How do you get a grip on a protein surface where some of the key residues have hardly any side chain? Our site offers glycine and alanine on a strand, with methionines, a phenylalanine, prolines and a few charged groups nearby. A binder has to cover the nonpolar parts while leaving any polar group it buries with a partner. The target is a sporulation related domain protein from Roseomonas sp. TAS13, possibly just one domain of it, and the binder is a nanobody. Every structure and outcome here is a computational prediction, and nothing comes from an assay.

Here is the target: MQLGALGSEEAAHTEWNRLKGRLGGLLADRRPMVVRFERPGMPTMWRLRTGGFSDAAAARSFCEAARAKGAPACAAIGG

And here is the starting nanobody: QVQLQESGGGLVQAGGSLRLSCAASGNTGISLGDGWYRQAPGKEREFVAAILHLGSTYYADSVKGRFTISRDNAKNTVYLQMNSLKPEDTAVYYCASDLFRYWGQGTQVTVSS

Computed backbone of the complex, before any changes:
């Protein structure tokens, strides 16, 4: 699941901590995945993700709950 | 599933201004980041500007101070305000959405001297 994109690794961890406060138990047993995103000529950006979903339906249900609790950028992704 | 349509391109004299728009349609949940690239004849595509979902903006050095990227979330539209245009800005401008996952077909900008 992709939760955001930020301009620095530090900003991604800050956003994770903000989301933990808003989403509570929805993120309680999950870990942040902070992944570089690079394109030619663009500054390095950082994707904030979390995983551990058993299938696509579980990922979609997670994002529906997350969006309702204030993570509107939550999206299931294939990578 | 996401279609992007650029508009606002055209012919303008050096020193002039244009505003490009990129409207998204289809399955258009919140984009994590939108942006613009451009490609002049015989050159590689060049990064122009990006805006991330929390509002941070980034610009290529060649356009910094002249171009402004913005986003209207209610309209699912990203804009590129281009001021103080130079002949070197002549290119096809492509918008991109969702961390450059989806791309438009491009709009021509021609700056005459």
């Amino acid at each position: 699941m992709q939760l955001g994109a930020l301009g620095s690794e530090e900003a991604a961890h800050t956003e994770w901590n903000r989301l933990k406060g808003r989403l509570g138990g929805l993120l309680a047993d999950r870990r942040p995945m902070v992944v570089r995103f690079e394109r030619p000529g663009m500054p390095t950006m950082w994707r904030l993700r979390t995983g551990g979903f058993s299938d696509a339906a579980a990922a979609r249900s997670f994002c529906e709950a997350a969006r309702a609790k204030g993570a509107p950028a939550c999206a299931a992704i294939g990578g | 599933q996401v279609q992007l349509q650029e508009s606002g391109g055209g012919l303008v004299q050096a020193g002039g201004s244009l505003r490009l728009s990129c409207a998204a349609s289809g399955n258009t949940g919140i984009s994590l980041g939108d942006g613009w690239y451009r490609q002049a004849p015989g050159k590689e595509r060049e990064f122009v500007a990006a805006i991330l979902h929390l509002g941070s903006t980034y610009y290529a050095d060649s356009v910094k101070g002249r171009f402004t990227i913005s986003r209207d979330n209610a309209k699912n539209t990203v804009y590129l305000q281009m001021n103080s245009l130079k002949p070197e800005d002549t290119a096809v401008y492509y918008c991109a959405s969702d961390l450059f996952r989806y791309w438009g077909q491009g709009t021509q900008v021609t700056v005459s001297s």

Residues are numbered sequentially along each chain, without any antibody scheme. At the outset, the binder's CDR1 and CDR2 loops lie against the target's strand around G4 and A5, and CDR3 reaches the target's F37. From the framework, F47 rests on the target's G41 and M42, and Y37 hydrogen bonds to the backbone of its P40. Each trial mutates the best design so far, which I call the reference.

We begin with I30F in CDR1, where the isoleucine rests on the target's P72 and A73. Assuming the binder acquires this mutation, the complex is predicted to be less stable. The variant has no reliable pose, so we cannot see what the ring does. In this setting it may be awkward to accommodate.

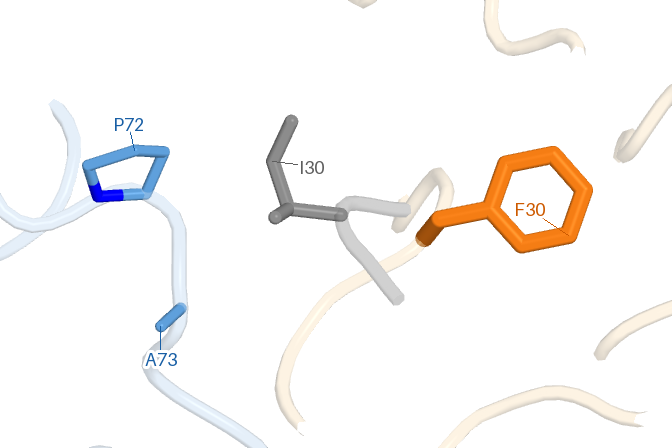
I30F beside the target's P72 and A73, with the old side chain in gray, the new one in orange and target residues in blue. Dashes in these pictures mark polar contacts in a single prediction; the text follows the consensus of the predictions, so the two can differ.

Trial 2 pairs L32V in CDR1 with L99Y in CDR3. L32 lies on the target's Q2 and G4, and L99 on its A5, F37 and R47. Set against the reference, this variant is predicted to be a far weaker binder, and its placement is uncertain. Valine shortens one side chain while tyrosine adds bulk and a hydroxyl to the other, and either could be responsible.

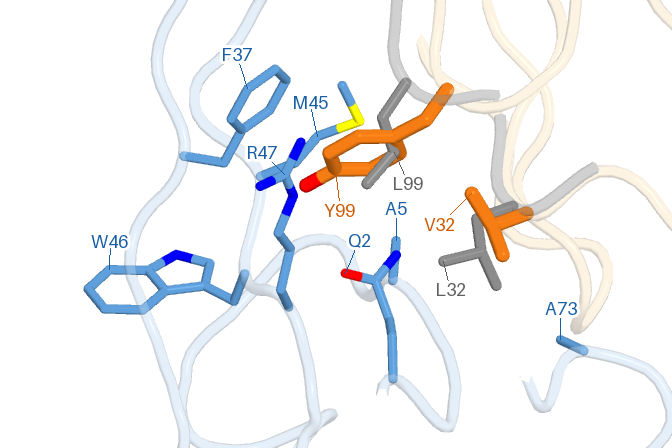
L32V and L99Y among target residues including Q2, A5, F37 and R47.

Trial 3 combines L54R in CDR2 with F100M in CDR3. The leucine touches the target's L6 and E15, and the phenylalanine its F37 and M42. The variant is predicted to perform worse than the reference. You might imagine arginine pairing with E15, but there is no dependable structure to show it, and the simultaneous loss of an aromatic ring clouds the cause.

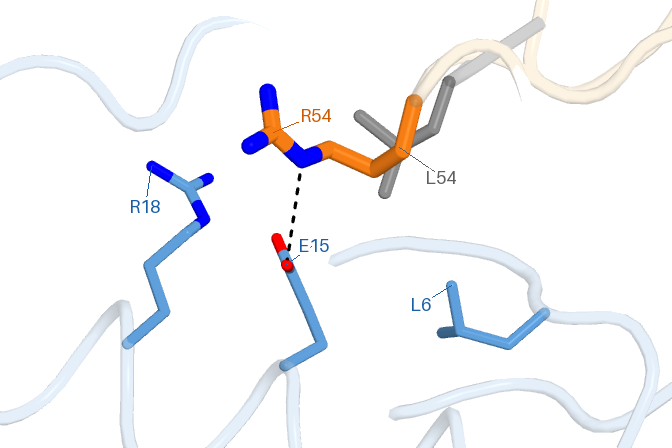
L54R near the target's L6, E15 and R18.

Trial 4 is A50I in CDR2, where the alanine only grazes the target's M45. With this mutation, the modelled complex is more stable. The isoleucine settles against the target's M42, probably filling space that a methyl group leaves open, and a methionine is an accommodating partner for a branched hydrocarbon. A50I joins the reference.

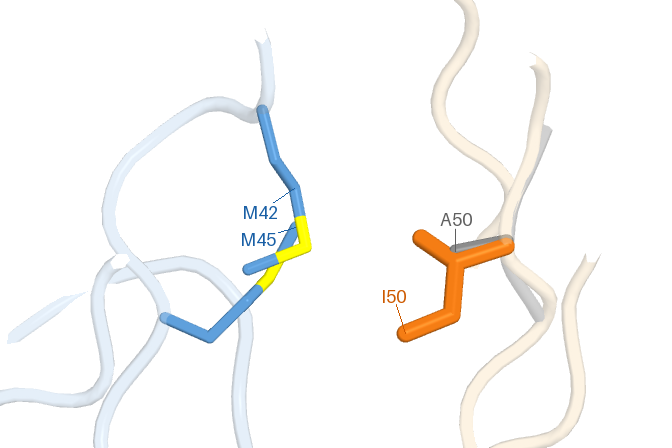
A50I with the target's M42 and M45.

Trial 5 is S56K, also in CDR2, at a serine with no lasting contact with the target. The variant is predicted to bind about as well as the reference. Lysine finds no steady partner either, which presumably explains why the added charge matters so little. We keep the serine.

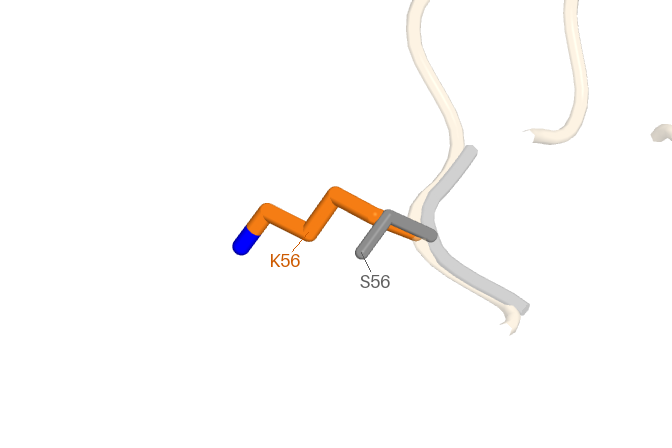
S56K, with no target residue close enough to be drawn.

Trial 6 makes two CDR2 mutations, L54P and Y58R. In the current reference, L54 touches the target's E15, and Y58 its G7 and M45. The computed performance is far worse, and no convincing pose emerges. Proline could distort the loop, or arginine could bring an unwelcome charge near the methionine, but this pair cannot tell us which.

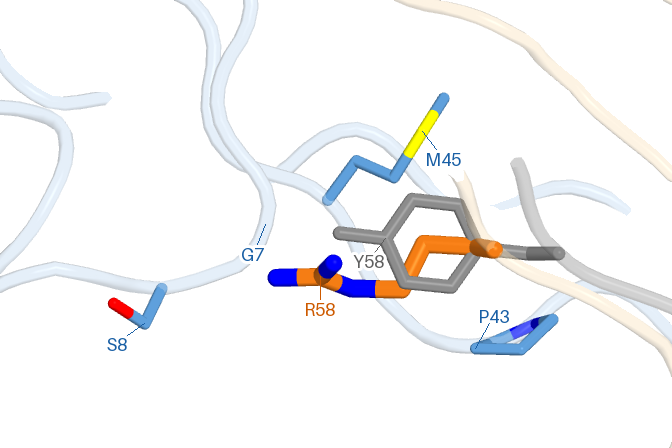
Y58R near the target's G7, S8, P43 and M45.

Trial 7 is L32F, replacing the leucine that lies on the target's Q2 and G4. With phenylalanine here, we expect a more stable complex. The ring keeps those contacts and extends to the target's L3, A73 and A75, although the binder's I30 loses touch with P72. Glycine leaves a strand's backbone exposed, and a flat ring seems well suited to covering such a shallow patch. L32F is carried forward alongside A50I.

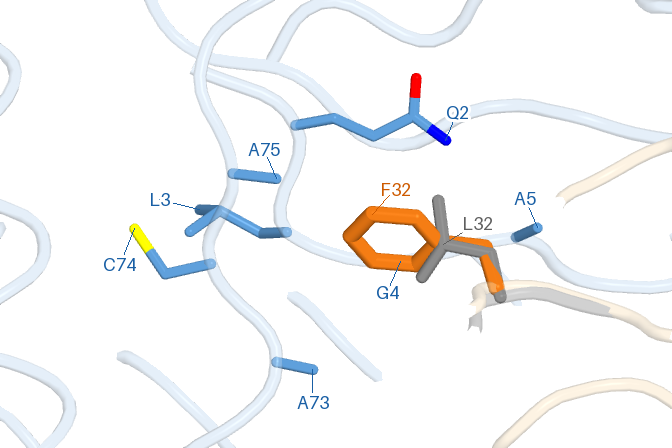
L32F with the target's Q2 through A5 and A73 through A75.

Trial 8 brings together H53V and L99Y. H53, in CDR2, lies against the target's G4 and A5 and hydrogen bonds to the A5 backbone, while L99 touches its A5 and F37. The variant is predicted to be a much weaker binder, with no trustworthy pose. A valine side chain cannot hydrogen bond, which is one plausible cost. But L99Y also appears in the poor result of trial 2, so it remains a suspect.

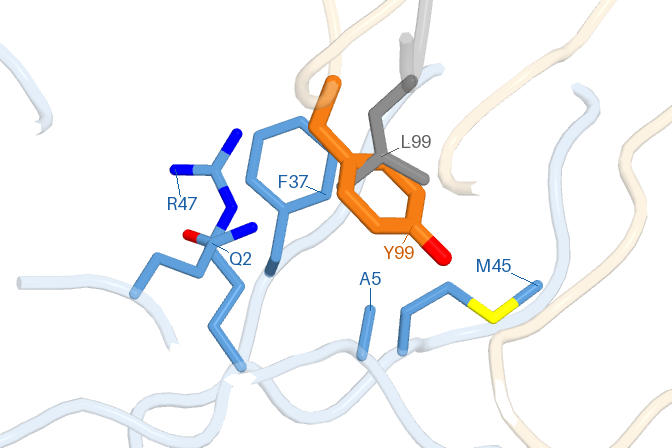
L99Y among the target's Q2, A5, F37, M45 and R47.

Trial 9 changes that same histidine alone, with H53N, again at the contact with the target's G4 and A5. In the prediction, the variant performs worse than the reference. Asparagine preserves the hydrogen bond to the A5 backbone but loses the packing. That suggests histidine does two jobs, supplying both a polar atom and a flat face.

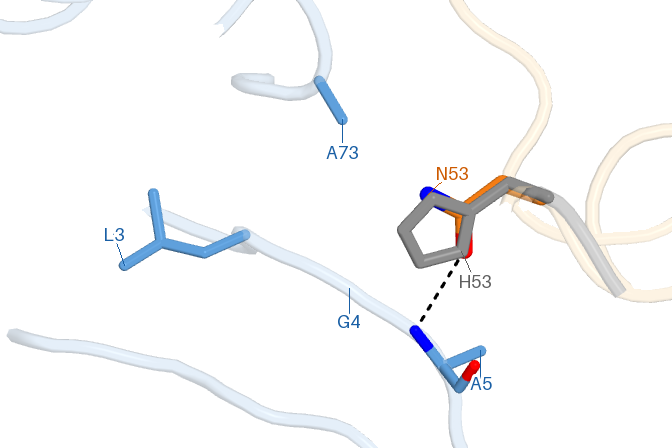
H53N beside the target's L3, G4, A5 and A73.

Trial 10 is F32K, at the ring covering the target's Q2, L3, G4, A73 and A75. Assuming the binder acquires this lysine, the complex is expected to be far less stable. Its pose is unresolved. The likely trouble is that a broad nonpolar face gives way to a flexible chain whose charge has no acidic partner in this patch.

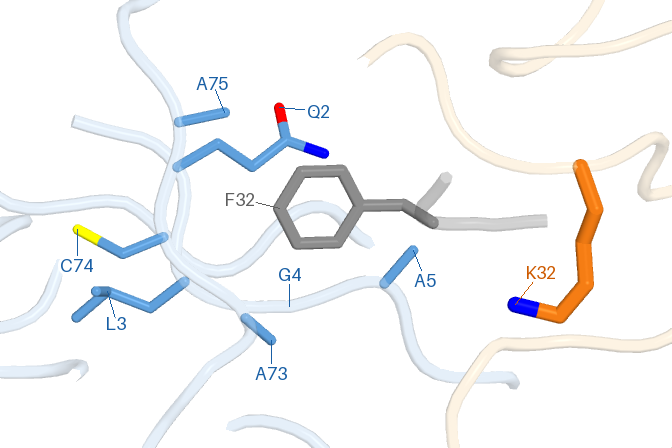
F32K laid onto the earlier design's pose, with the target's Q2 through A5 and A73 through A75.

Trial 11 swaps neighbors in CDR3, with L99F and F100L. L99 touches the target's A5 and F37, and F100 its F37, R39 and M42. This variant is a weaker binder by prediction. F99 adds a contact with the target's M45, but L100 retains only R39, and the binder's L52 loses the target's A5. The composition is unchanged, so where the ring sits appears to matter, though we cannot separate the two mutations.

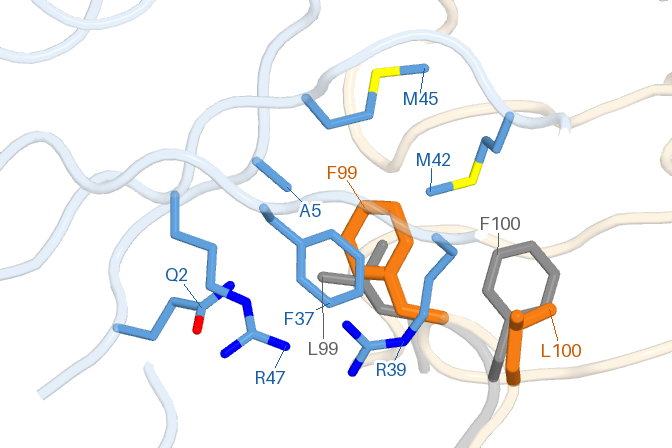
L99F and F100L among target residues including A5, F37, R39, M42 and M45.

Trial 12 is L52I in CDR2, where leucine contacts the target's A5, L6 and M45. The modelled variant performs worse than the reference. Isoleucine holds on to L6 and M45 but no longer reaches A5. These side chains are isomers, so shape is the probable explanation: branching next to the backbone seems to fit less well.

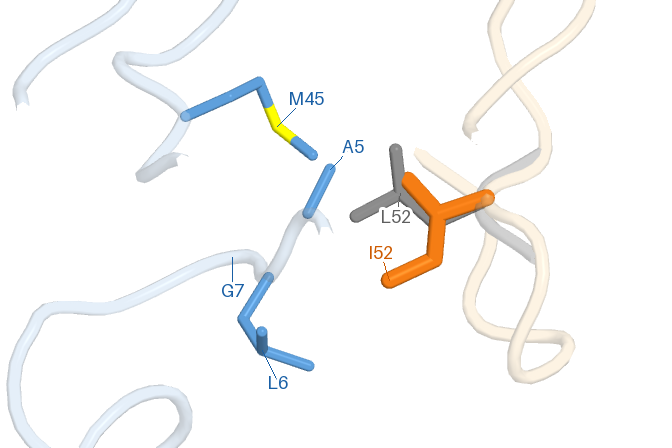
L52I with the target's A5, L6, G7 and M45.

Trial 13 combines L52Q and F100V, changing the leucine on the target's A5, L6 and M45 and the ring on its F37, R39 and M42. With both mutations, predicted stability falls sharply, and the binder cannot be placed with confidence. An amide enters a nonpolar contact while a large side chain shrinks, and either or both could be costly.

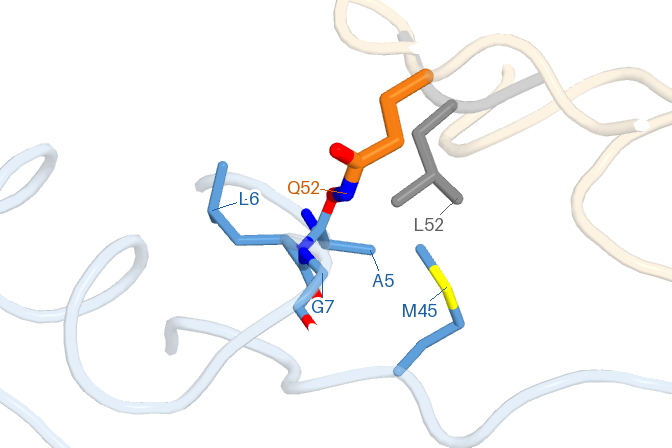
L52Q near the target's A5, L6, G7 and M45.

Trial 14 is L99W, on its own, at the leucine touching the target's A5 and F37. Set against the reference, the variant is predicted to bind far more weakly. Yet tryptophan keeps both contacts and adds the target's M45, and the binder's F32 gains A5. The contacts do not explain this result. The large ring may be a strained fit, and touching more of the target clearly guarantees nothing.

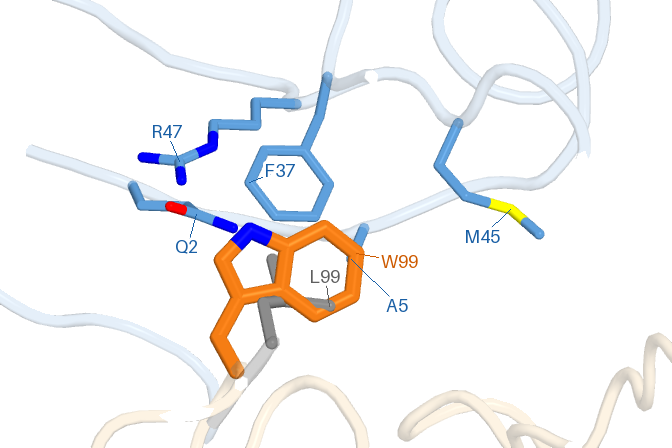
L99W among the target's Q2, A5, F37, M45 and R47.

Trial 15 is I50N, at the isoleucine resting on the target's M42. The variant is computed to perform far worse, and it lacks a credible pose. Asparagine is not much smaller, but it is polar. Together with the gain over alanine, this suggests that the position needs nonpolar bulk.

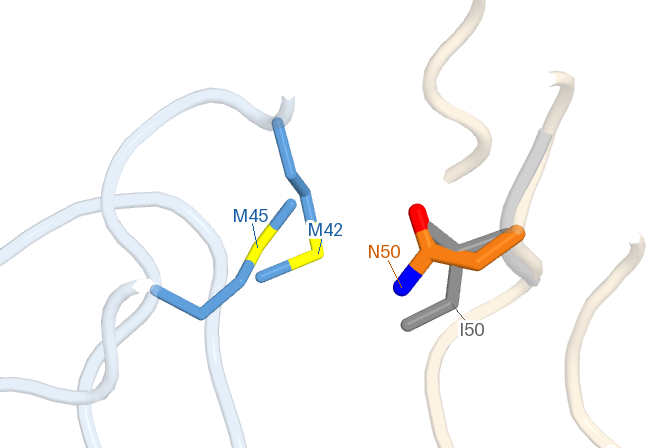
I50N laid onto the earlier design's pose, with the target's M42 and M45.

Trial 16 pairs F32H with Y58D. F32 spans the target's patch around G4 and A73, and Y58 touches its G7 and M45. With these mutations, we expect a far less stable complex, and the geometry is again in doubt. Histidine offers a smaller, more polar ring, and aspartate puts a charge beside a methionine. Both are plausible liabilities, and neither is isolated.

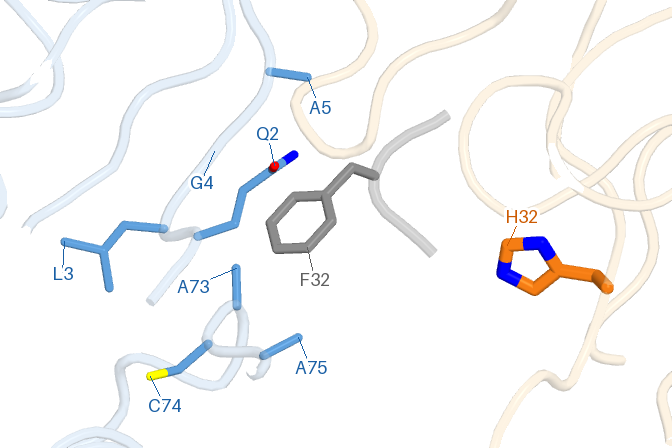
F32H laid onto the earlier design's pose, with the target's Q2 through A5 and A73 through A75.

Trial 17 combines I30F with Y58G. I30 now touches only the target's A73, while Y58 lies on its G7 and M45. The variant is predicted to be a stronger binder than the reference, and both mutations are kept. F30 packs against the target's P72 and A73, while G58 just brushes its P43 and M45.

Remember that I30F alone fares worse in trial 1. Since then the binder has gained I50 and F32, and here it also sheds a tyrosine. The ring may suit these new surroundings, or Y58G may supply the benefit, so neither gets the credit by itself.

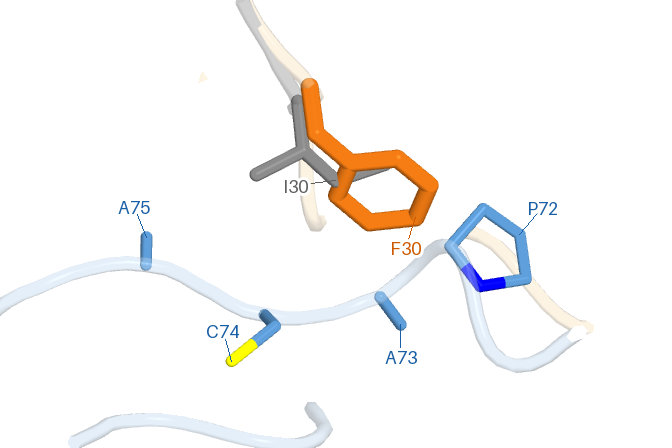
I30F beside the target's P72, A73, C74 and A75.

Trial 18 is L99G, removing the side chain that touches the target's A5 and F37. The predicted performance is far worse than the reference, with no well-defined pose. Glycine probably leaves a gap and loosens the loop. Since tryptophan also does badly, this spot seems to call for a side chain of intermediate size.

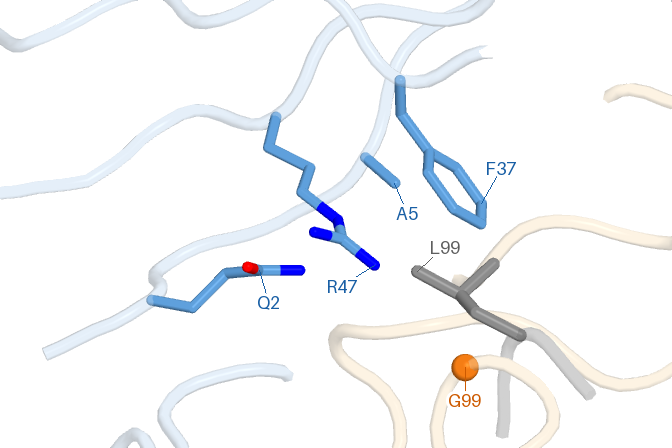
L99G near the target's Q2, A5, F37 and R47.

The best design overall is therefore the one from trial 17, carrying I30F, L32F, A50I and Y58G. It is predicted to bind far better than the starting nanobody, and its interface is modelled with confidence.

Here is its sequence: QVQLQESGGGLVQAGGSLRLSCAASGNTGFSFGDGWYRQAPGKEREFVAIILHLGSTGYADSVKGRFTISRDNAKNTVYLQMNSLKPEDTAVYYCASDLFRYWGQGTQVTVSS

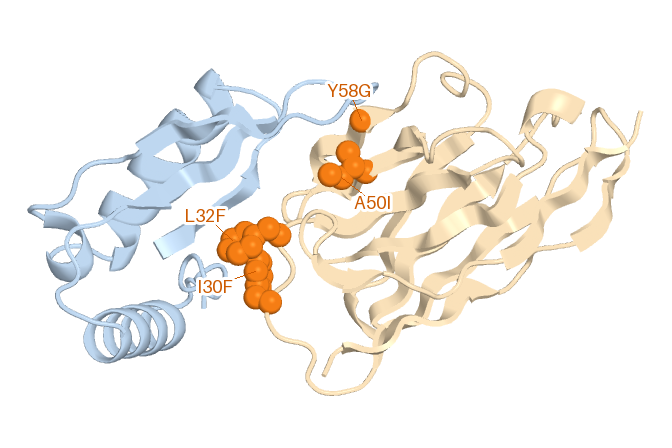
The final complex, with the target in pale blue, the binder in pale orange and side chains that differ from the start as orange spheres.

So what does this target want from a binder? The predictions favor a largely nonpolar surface, closely matched in shape. They favor phenylalanine at binder position 32, spread over the target's Q2 to G4 and A73 to A75, and isoleucine at 50, against its M42, next to the untested framework contact made by F47. They prefer leucine at 52, on the target's A5, L6 and M45, and histidine at 53, which both packs and hydrogen bonds to the A5 backbone. At 99, leucine suits the space by the target's A5 and F37.

The evidence is less direct for F100, on the target's F37, R39 and M42: every variant replacing it fares worse, but each carries another mutation too. F30, on the target's P72 and A73, is favored only together with G58 in the improved binder.

What the predictions discourage is charge at 32, a polar amide at 50, early branching at 52, a hydrogen bond without packing at 53, and either a very large side chain or none at 99. On this surface, they favor choosing each side chain for the particular space it has to fill.